# Mutating a nanobody against a ribosomal subunit interface protein

The target is a ribosomal subunit interface protein from Echinimonadaceae, possibly a single domain of it: MNIEITCKTMPVTPSIREHISYAFSKLERLDVQLINPRVVIEKDGNDIMVEARILTPGNEIFAKANHENFQTATNRLVDKLKQQVIRHRGKQTTARTQAA

The starting binder is a nanobody (VHH): QVQLAESGGGLVQPGGSLRLSCSASGGIAGILYVGWYRQAPGKQRELVASIDVLKPNGTNYADSVKGRFTISRDNVEKRVYLEMNNLKPEDTAVYYCNAKDVGGEYWGQGTQVTVSS

Folding the sequences together gives this model.
């Protein structure tokens, strides 16, 4: 998955890219097309804030998460995105079944 | 405003041991890198040991200290340590703590380590 990652205050390192790519791979297992994923990382007081926007066919999903620990913030972000993907897929499956 | 503070430096005989500690005050968020550097008089600052927090094998040592020094960190108390064993006169330097988070890079004021008879 090719993810655009930005941070205002530091260069995005290979370690950051690898960590985010691994976490987002969990979304790929949901069999949904993920288009132009974008991640923003910034410091928010004593927390790190991570934010993502992803296009899906006919929709856009967005989430953000805060935590003092980078891995925890990233995991929370992915969990929120995962729930949106699951909810959207459930609606599409229900609508298709009802129309048929 | 992140501030780093080193402690544990001092005078020790050759073959002795010291344990340096580094603590942070202010807001560190999402630690990505911690390290110890040293600078001897008339020399450039050099890396002693470091941890890239996101890499599974992210610990690195200068060749001159391998097998004698150990870097570690405590995520709960947000401290970094450098355990120095079998100290040699050439280890004499000011030792600096370094950390990087998402907001930037931070340095301590340094602690003097002197290895002398």

Numbering runs sequentially along each chain, with no antibody scheme. Every structure and outcome here is computed, and nothing has been measured.

The site spans target helices (Ser15, Ile16, His19, Phe70, Gln71), strands (Ile41, Lys43, Asp47, Ile48) and loops (Thr9, Met10, Asn46, Glu68). All three binder CDRs reach it. Each step mutates the incumbent, the best design so far, and is compared with it.

## Step 1: G103L

Binder Gly103, in CDR3, only grazes target Thr9 and Lys43. With leucine, the modelled interaction gets much weaker. The binder has no reliable placement, perhaps because the loop needs glycine's flexibility or small size.

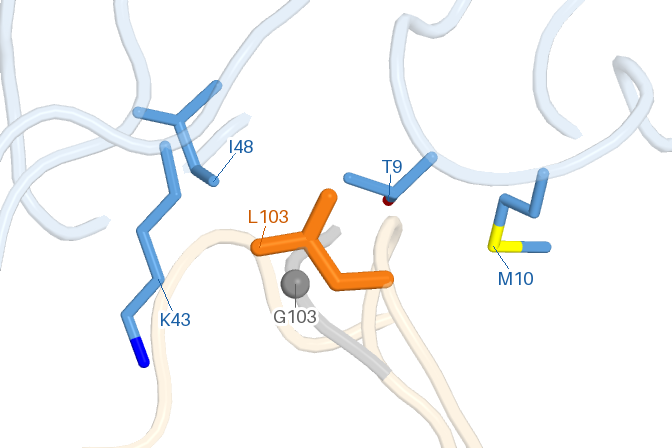
G103L near target Thr9, Met10 and Lys43, with the old side chain gray, the new one orange and target residues blue. Here and below, any dashes link polar atoms that lie close in one sampled model; the text goes by what most predictions agree on, which may be fewer bonds.

## Step 2: A29L

In CDR1, binder Ala29 rests against target Lys43, Asn46 and Asp47. The mutation greatly weakens the modelled interaction, and the starting design stays. No dependable complex emerges, so the extra bulk may be hard to accommodate in this background.

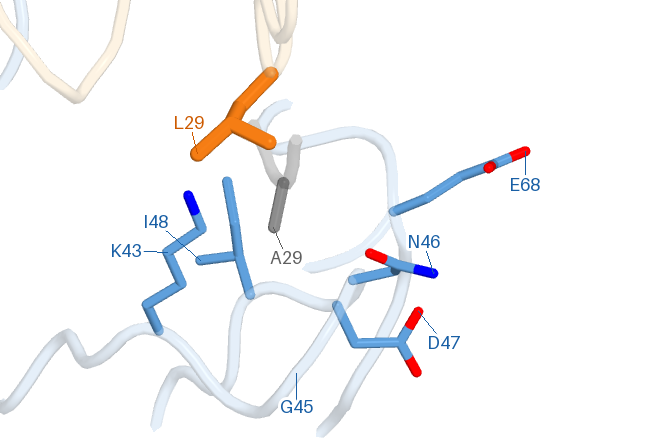
A29L beside target Lys43, Asn46 and Asp47.

## Step 3: D101G

Binder Asp101, in CDR3, forms a salt bridge with target Lys43. The modelled interaction gets stronger without it, making this the new incumbent.

Gly101 just brushes target Met10, and binder Gly27, Ala29 and Tyr106 also let go of Lys43. These losses do not explain the gain. Glycine may let CDR3 settle better, and an exposed salt bridge often contributes little because water competes for both charges.

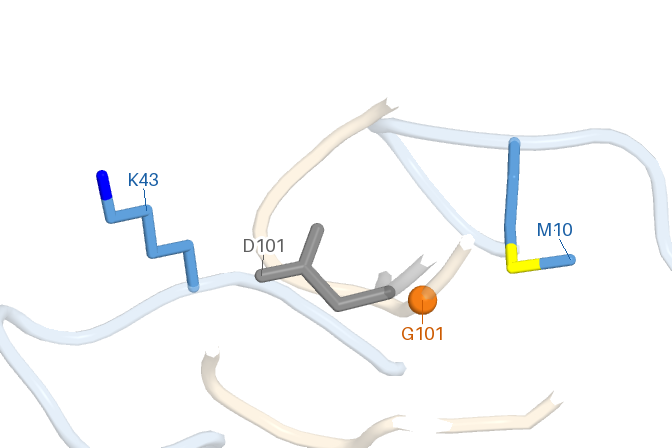
D101G with target Met10 and Lys43.

## Step 4: A29L+V34A+V102I

Binder Ala29 now touches target Asp47, while binder Val34 makes no lasting contact. Val102, in CDR3, lies against target Ile41, Glu42, Ile48 and Phe70, with a backbone hydrogen bond to Thr9. The modelled interaction comes out weaker, and the set is dropped.

Leu29 meets only target Asn46, Ile102 trades Glu42 for Cys7, and Ala34 stays off the target. Shrinking residue 34 might loosen the binder's core, but that mutation is not isolated.

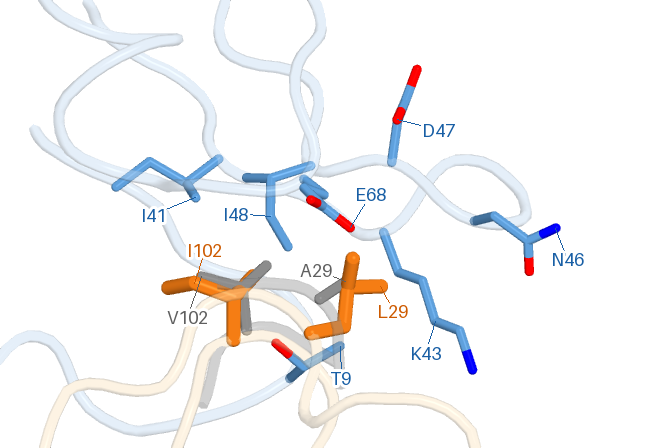
V102I and A29L near target Ile41, Asn46 and Ile48.

## Step 5: D52L

Binder Asp52, in CDR2, hydrogen-bonds to target Ser15. Leucine leaves the modelled interaction far weaker. It cannot accept that bond and finds no lasting contact instead, which suggests that the polar pairing matters.

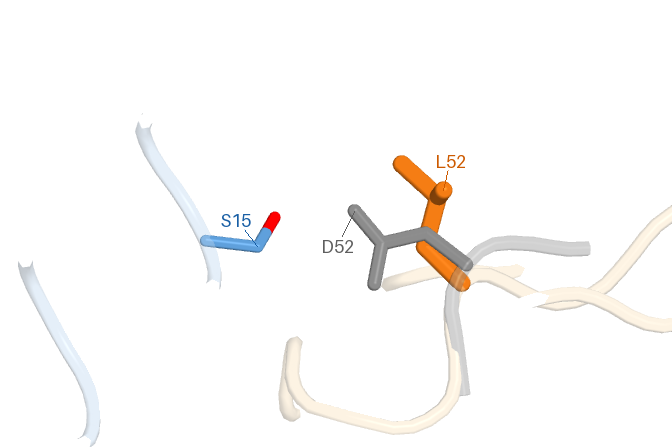
D52L next to target Ser15.

## Step 6: I28L+L32Q+D52S

In CDR1, binder Ile28 grazes target Glu68, and Leu32 nestles against target Met10, Ile16 and Phe70. Binder Asp52 bonds to target Ser15. A large drop in the modelled interaction follows, with no trustworthy docking. A polar glutamine on a hydrophobic patch and the loss of the aspartate are both plausible causes.

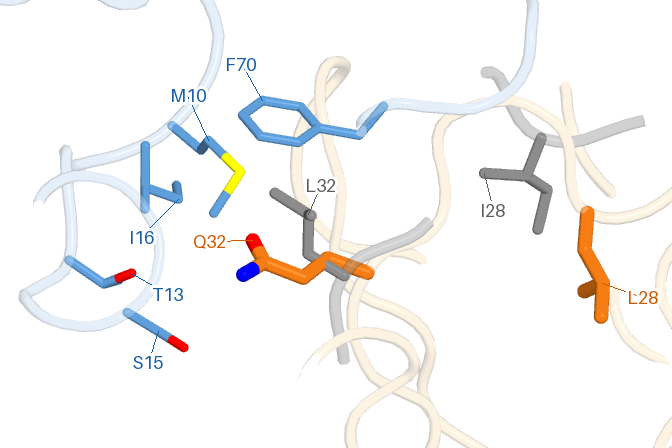
L32Q and I28L laid onto the incumbent's pose, with target Met10, Ile16 and Phe70.

## Step 7: A29L+V53F+V102I

Binder Ala29 touches target Asp47, Val53 in CDR2 has no regular partner, and Val102 sits by target Ile41, Glu42, Ile48 and Phe70. The modelled interaction strengthens, and all three mutations join the incumbent.

Leu29 spreads across target Lys43, Asn46, Asp47, Ile48 and Glu68. Ile102 reaches Cys7 and keeps the Thr9 bond, while Phe53 makes a backbone hydrogen bond to Gln71. Fuller packing probably helps. However, step 4 also contains A29L and V102I, so their value appears to depend on residue 34, residue 53 or both.

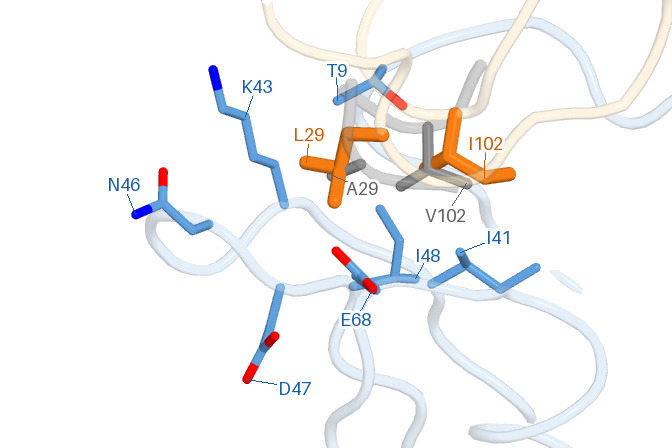
V102I and A29L with target Thr9, Ile41, Lys43 and Ile48.

## Step 8: L29A+K55R+I102V

Binder Leu29 and Ile102 hold the contacts just described, and Lys55 in CDR2 skims target Ser15 and Glu18. This combination weakens the modelled interaction and is discarded.

Arg55 leans on target Ser15 and forms a salt bridge with Glu18. Meanwhile, Ala29 keeps only Asp47, and Val102 loses Cys7 and Phe70 while picking up Glu42. The lost packing likely outweighs anything arginine adds.

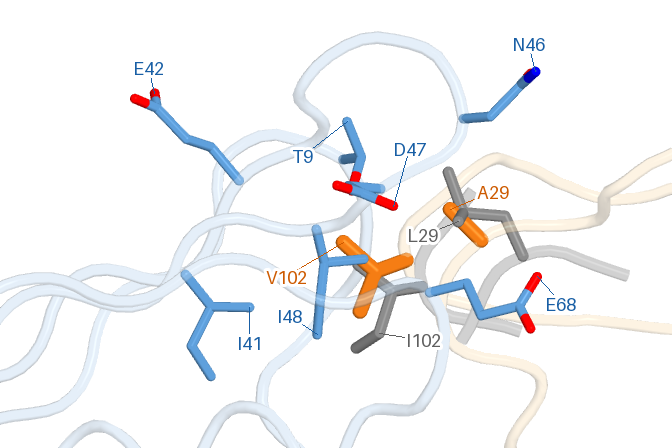
I102V and L29A near target Ile41, Asp47 and Ile48.

## Step 9: Y33S+K55R+K100I

Binder Tyr33 in CDR1 and Lys100 in CDR3 have no lasting target contacts, and Lys55 skims target Ser15 and Glu18. Here the modelled interaction gets stronger, so the variant becomes the incumbent.

Arg55 again meets Ser15 and pairs with Glu18, an acid well suited to its broad guanidinium group. Ser33 and Ile100 remain off the target but could shape the loops, so arginine cannot take sole credit.

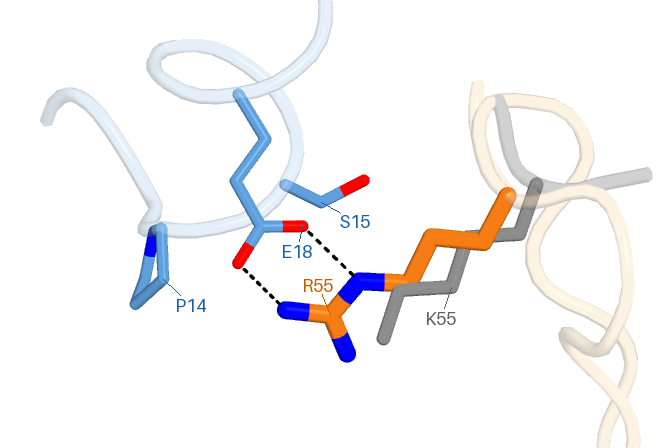
K55R by target Pro14, Ser15 and Glu18.

## Step 10: I102F

Binder Ile102 fits among target Cys7, Ile41, Ile48 and Phe70, with its backbone bonded to Thr9. Phenylalanine gives a weaker modelled interaction, and isoleucine stays.

The ring adds target Met10 and Ile16, but the Thr9 bond disappears. Binder Leu29 also loses Asn46, and Leu32 loses Phe70. An oversized side chain seems to displace its own backbone and its neighbours.

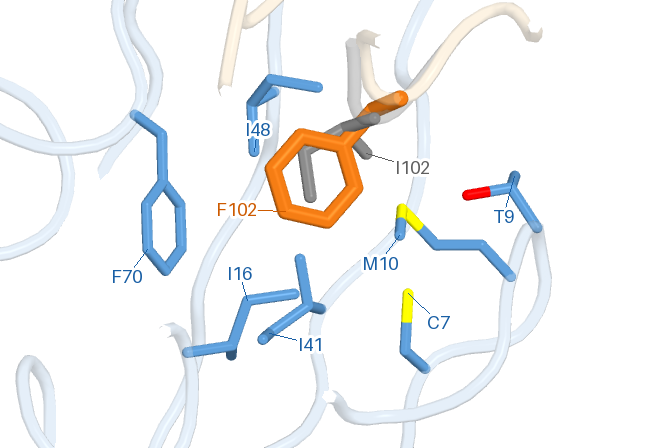
I102F among target Cys7, Met10, Ile16, Ile41 and Phe70.

## Step 11: L29G+D52M+I102V

Binder Leu29 covers the target surface around Lys43 and Ile48, Asp52 bonds to target Ser15, and Ile102 fills its hydrophobic pocket. The modelled interaction falls sharply, with no credible arrangement of the chains. Trimming the packing while removing the polar anchor probably leaves too little grip.

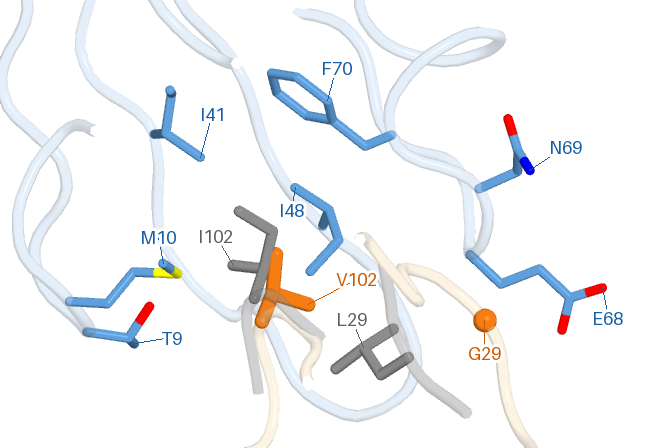
I102V and L29G laid onto the incumbent's pose, with target Ile41, Ile48 and Glu68.

## Step 12: L32R

Binder Leu32 lies on target Met10, Ile16 and Phe70. Arginine makes the modelled interaction much weaker, and the binder's position becomes uncertain. Burying a charge against nonpolar side chains is costly, a likely reason that also fits the polar glutamine of step 6.

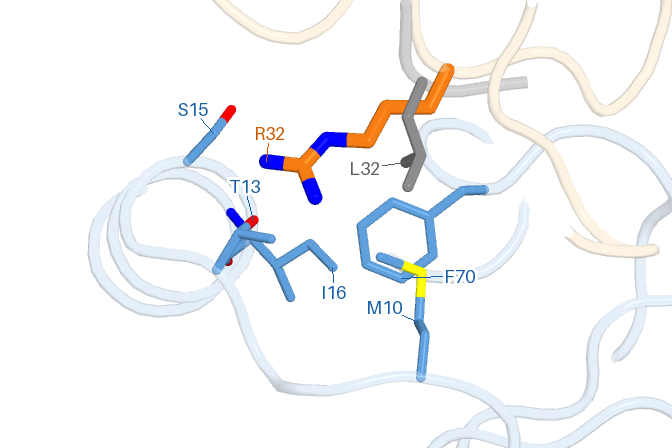
L32R laid onto the incumbent's pose, facing target Met10, Ile16 and Phe70.

## Step 13: G101Y

Binder Gly101 makes glancing contact with target Met10. With tyrosine, the modelled interaction weakens greatly.

Tyr101 still only brushes Met10. Binder Leu29 gains a backbone hydrogen bond to target Asn69 but leaves Lys43, Asn46 and Asp47, suggesting that bulk in CDR3 shifts CDR1.

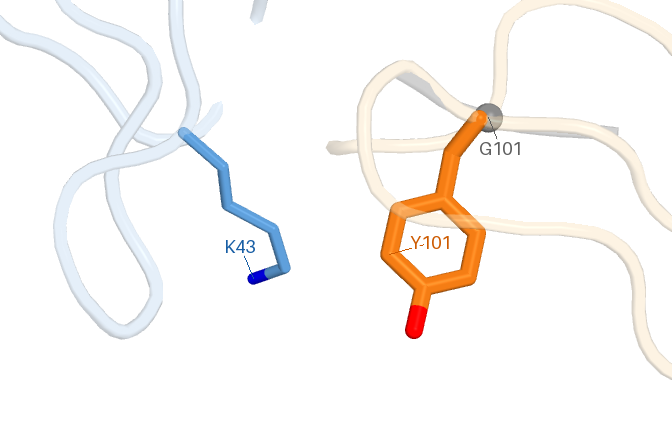
G101Y near target Lys43.

## Step 14: L29I+I31L+G101F

Binder Leu29 spans target Lys43, Asn46, Asp47, Ile48 and Glu68. Ile31 in CDR1 has no regular partner, and Gly101 brushes target Met10. The result is a far weaker modelled interaction.

Ile29 misses Lys43 and Asp47, Leu31 and Phe101 gain nothing, and binder Ile102 loses Cys7. The ring at 101 is a suspect, given step 13, though it is not tested alone.

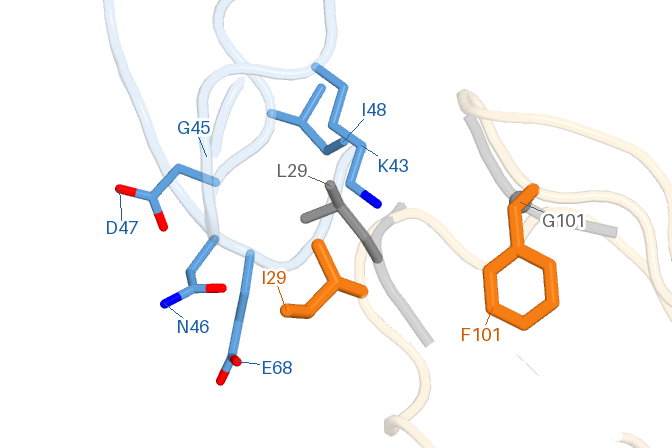
L29I and G101F with target Lys43, Asn46, Ile48 and Glu68.

## Step 15: L29V

Binder Leu29 reaches from target Lys43 across to Glu68. The modelled interaction gets weaker with valine, so leucine remains. Val29 keeps the other contacts but loses Glu68, presumably because it is too short.

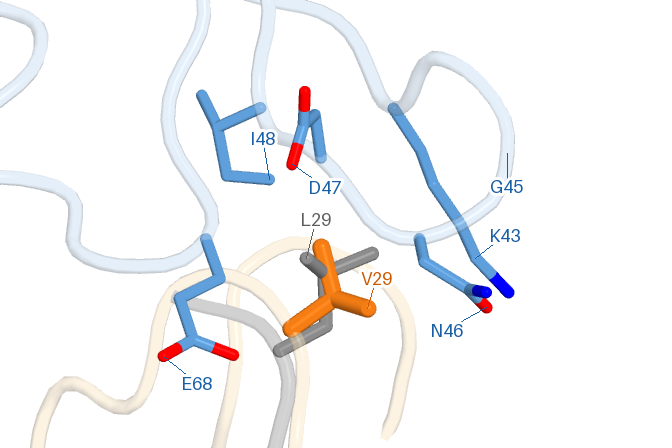
L29V beside target Lys43, Ile48 and Glu68.

## Step 16: L29T+I31L+G101P

Binder Leu29 makes its broad contact, Ile31 stays off the target, and Gly101 grazes target Met10. Together the mutations yield a weaker modelled interaction and are set aside.

Thr29 hydrogen-bonds to the backbone of target Asn46 but loses Lys43, while Leu31 and Pro101 have no lasting partners. Binder Ile102 gains Met10 but gives up Cys7, Ile41 and the Thr9 bond. Proline's rigid backbone may pull this neighbour out of place.

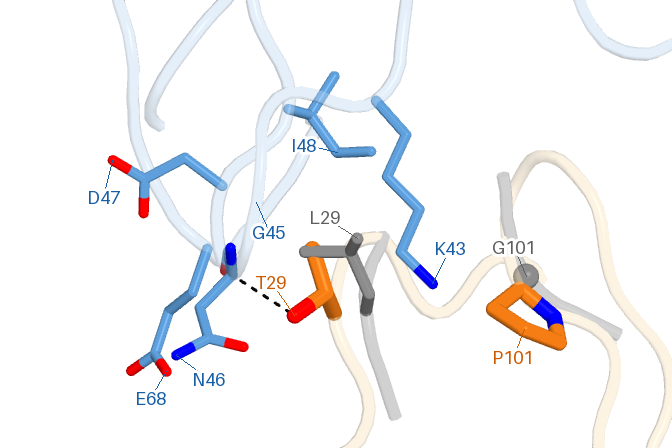
L29T and G101P near target Lys43, Asn46 and Asp47.

## Step 17: L29V+G30N+D52E

Binder Leu29 and Gly30 both meet target Glu68, the glycine through a backbone-to-backbone hydrogen bond. Binder Asp52 pairs with target Ser15. The modelled interaction becomes much weaker, with no convincing complex.

Valine alone costs less in step 15, which points to the other mutations. Asparagine may disturb the close backbone approach, or glutamate may be too long for Ser15.

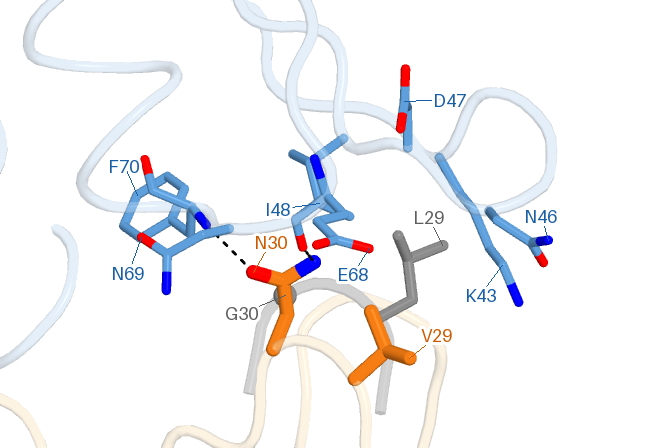
L29V and G30N with target Ile48, Glu68 and Asn69.

## Step 18: G30S+F53S+I102T

Binder Gly30, Phe53 and Ile102 make backbone hydrogen bonds to target Glu68, Gln71 and Thr9, respectively. These mutations weaken the modelled interaction severely, and no binding mode is clear. Side chains help position the backbone, so any of those bonds could suffer, and threonine also brings a hydroxyl to a hydrophobic pocket.

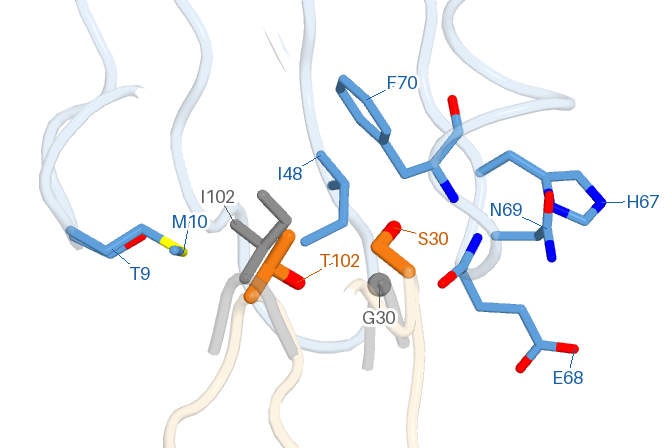
I102T and G30S laid onto the incumbent's pose, near target Thr9, Ile48 and Glu68.

## What this target wants from a binder

The best design is the incumbent from step 9: QVQLAESGGGLVQPGGSLRLSCSASGGILGILSVGWYRQAPGKQRELVASIDFLRPNGTNYADSVKGRFTISRDNVEKRVYLEMNNLKPEDTAVYYCNAIGIGGEYWGQGTQVTVSS

It carries A29L+Y33S+V53F+K55R+K100I+D101G+V102I. Its modelled interaction is far stronger than the starting design's, and its interface is predicted with confidence.

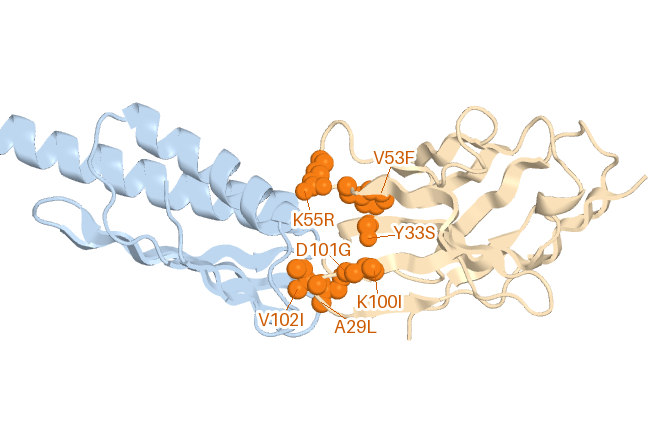
The whole final complex, target pale blue and binder pale orange, with side chains that differ from the start as orange spheres.

The predictions favor well-fitted aliphatic side chains at the heart of the interface. Binder Leu32 covers target Met10, Ile16 and Phe70, and Ile102 sits among Cys7, Ile41, Ile48 and Phe70. Leu29 spans Lys43 to Glu68, though it is favored only once other mutations are present. Leu54, never mutated, lies against target Ser15, Ile16, His19, Phe70 and Gln71.

Around this core, the favored design places binder Asp52 at target Ser15 and Arg55 at Glu18. Backbone hydrogen bonds link binder Gly30, Phe53 and Ile102 to target Glu68, Gln71 and Thr9. Glycine is preferred at binder positions 101 and 103, and probably at 30, although the evidence for 30, 53 and 55 comes only from combined mutations.

The predictions argue against charge at binder position 32, replacing Asp52, shortening Leu29, an aromatic ring at 101 or 102, and bulk at 103. An added contact seems to help only if the neighbouring ones survive it.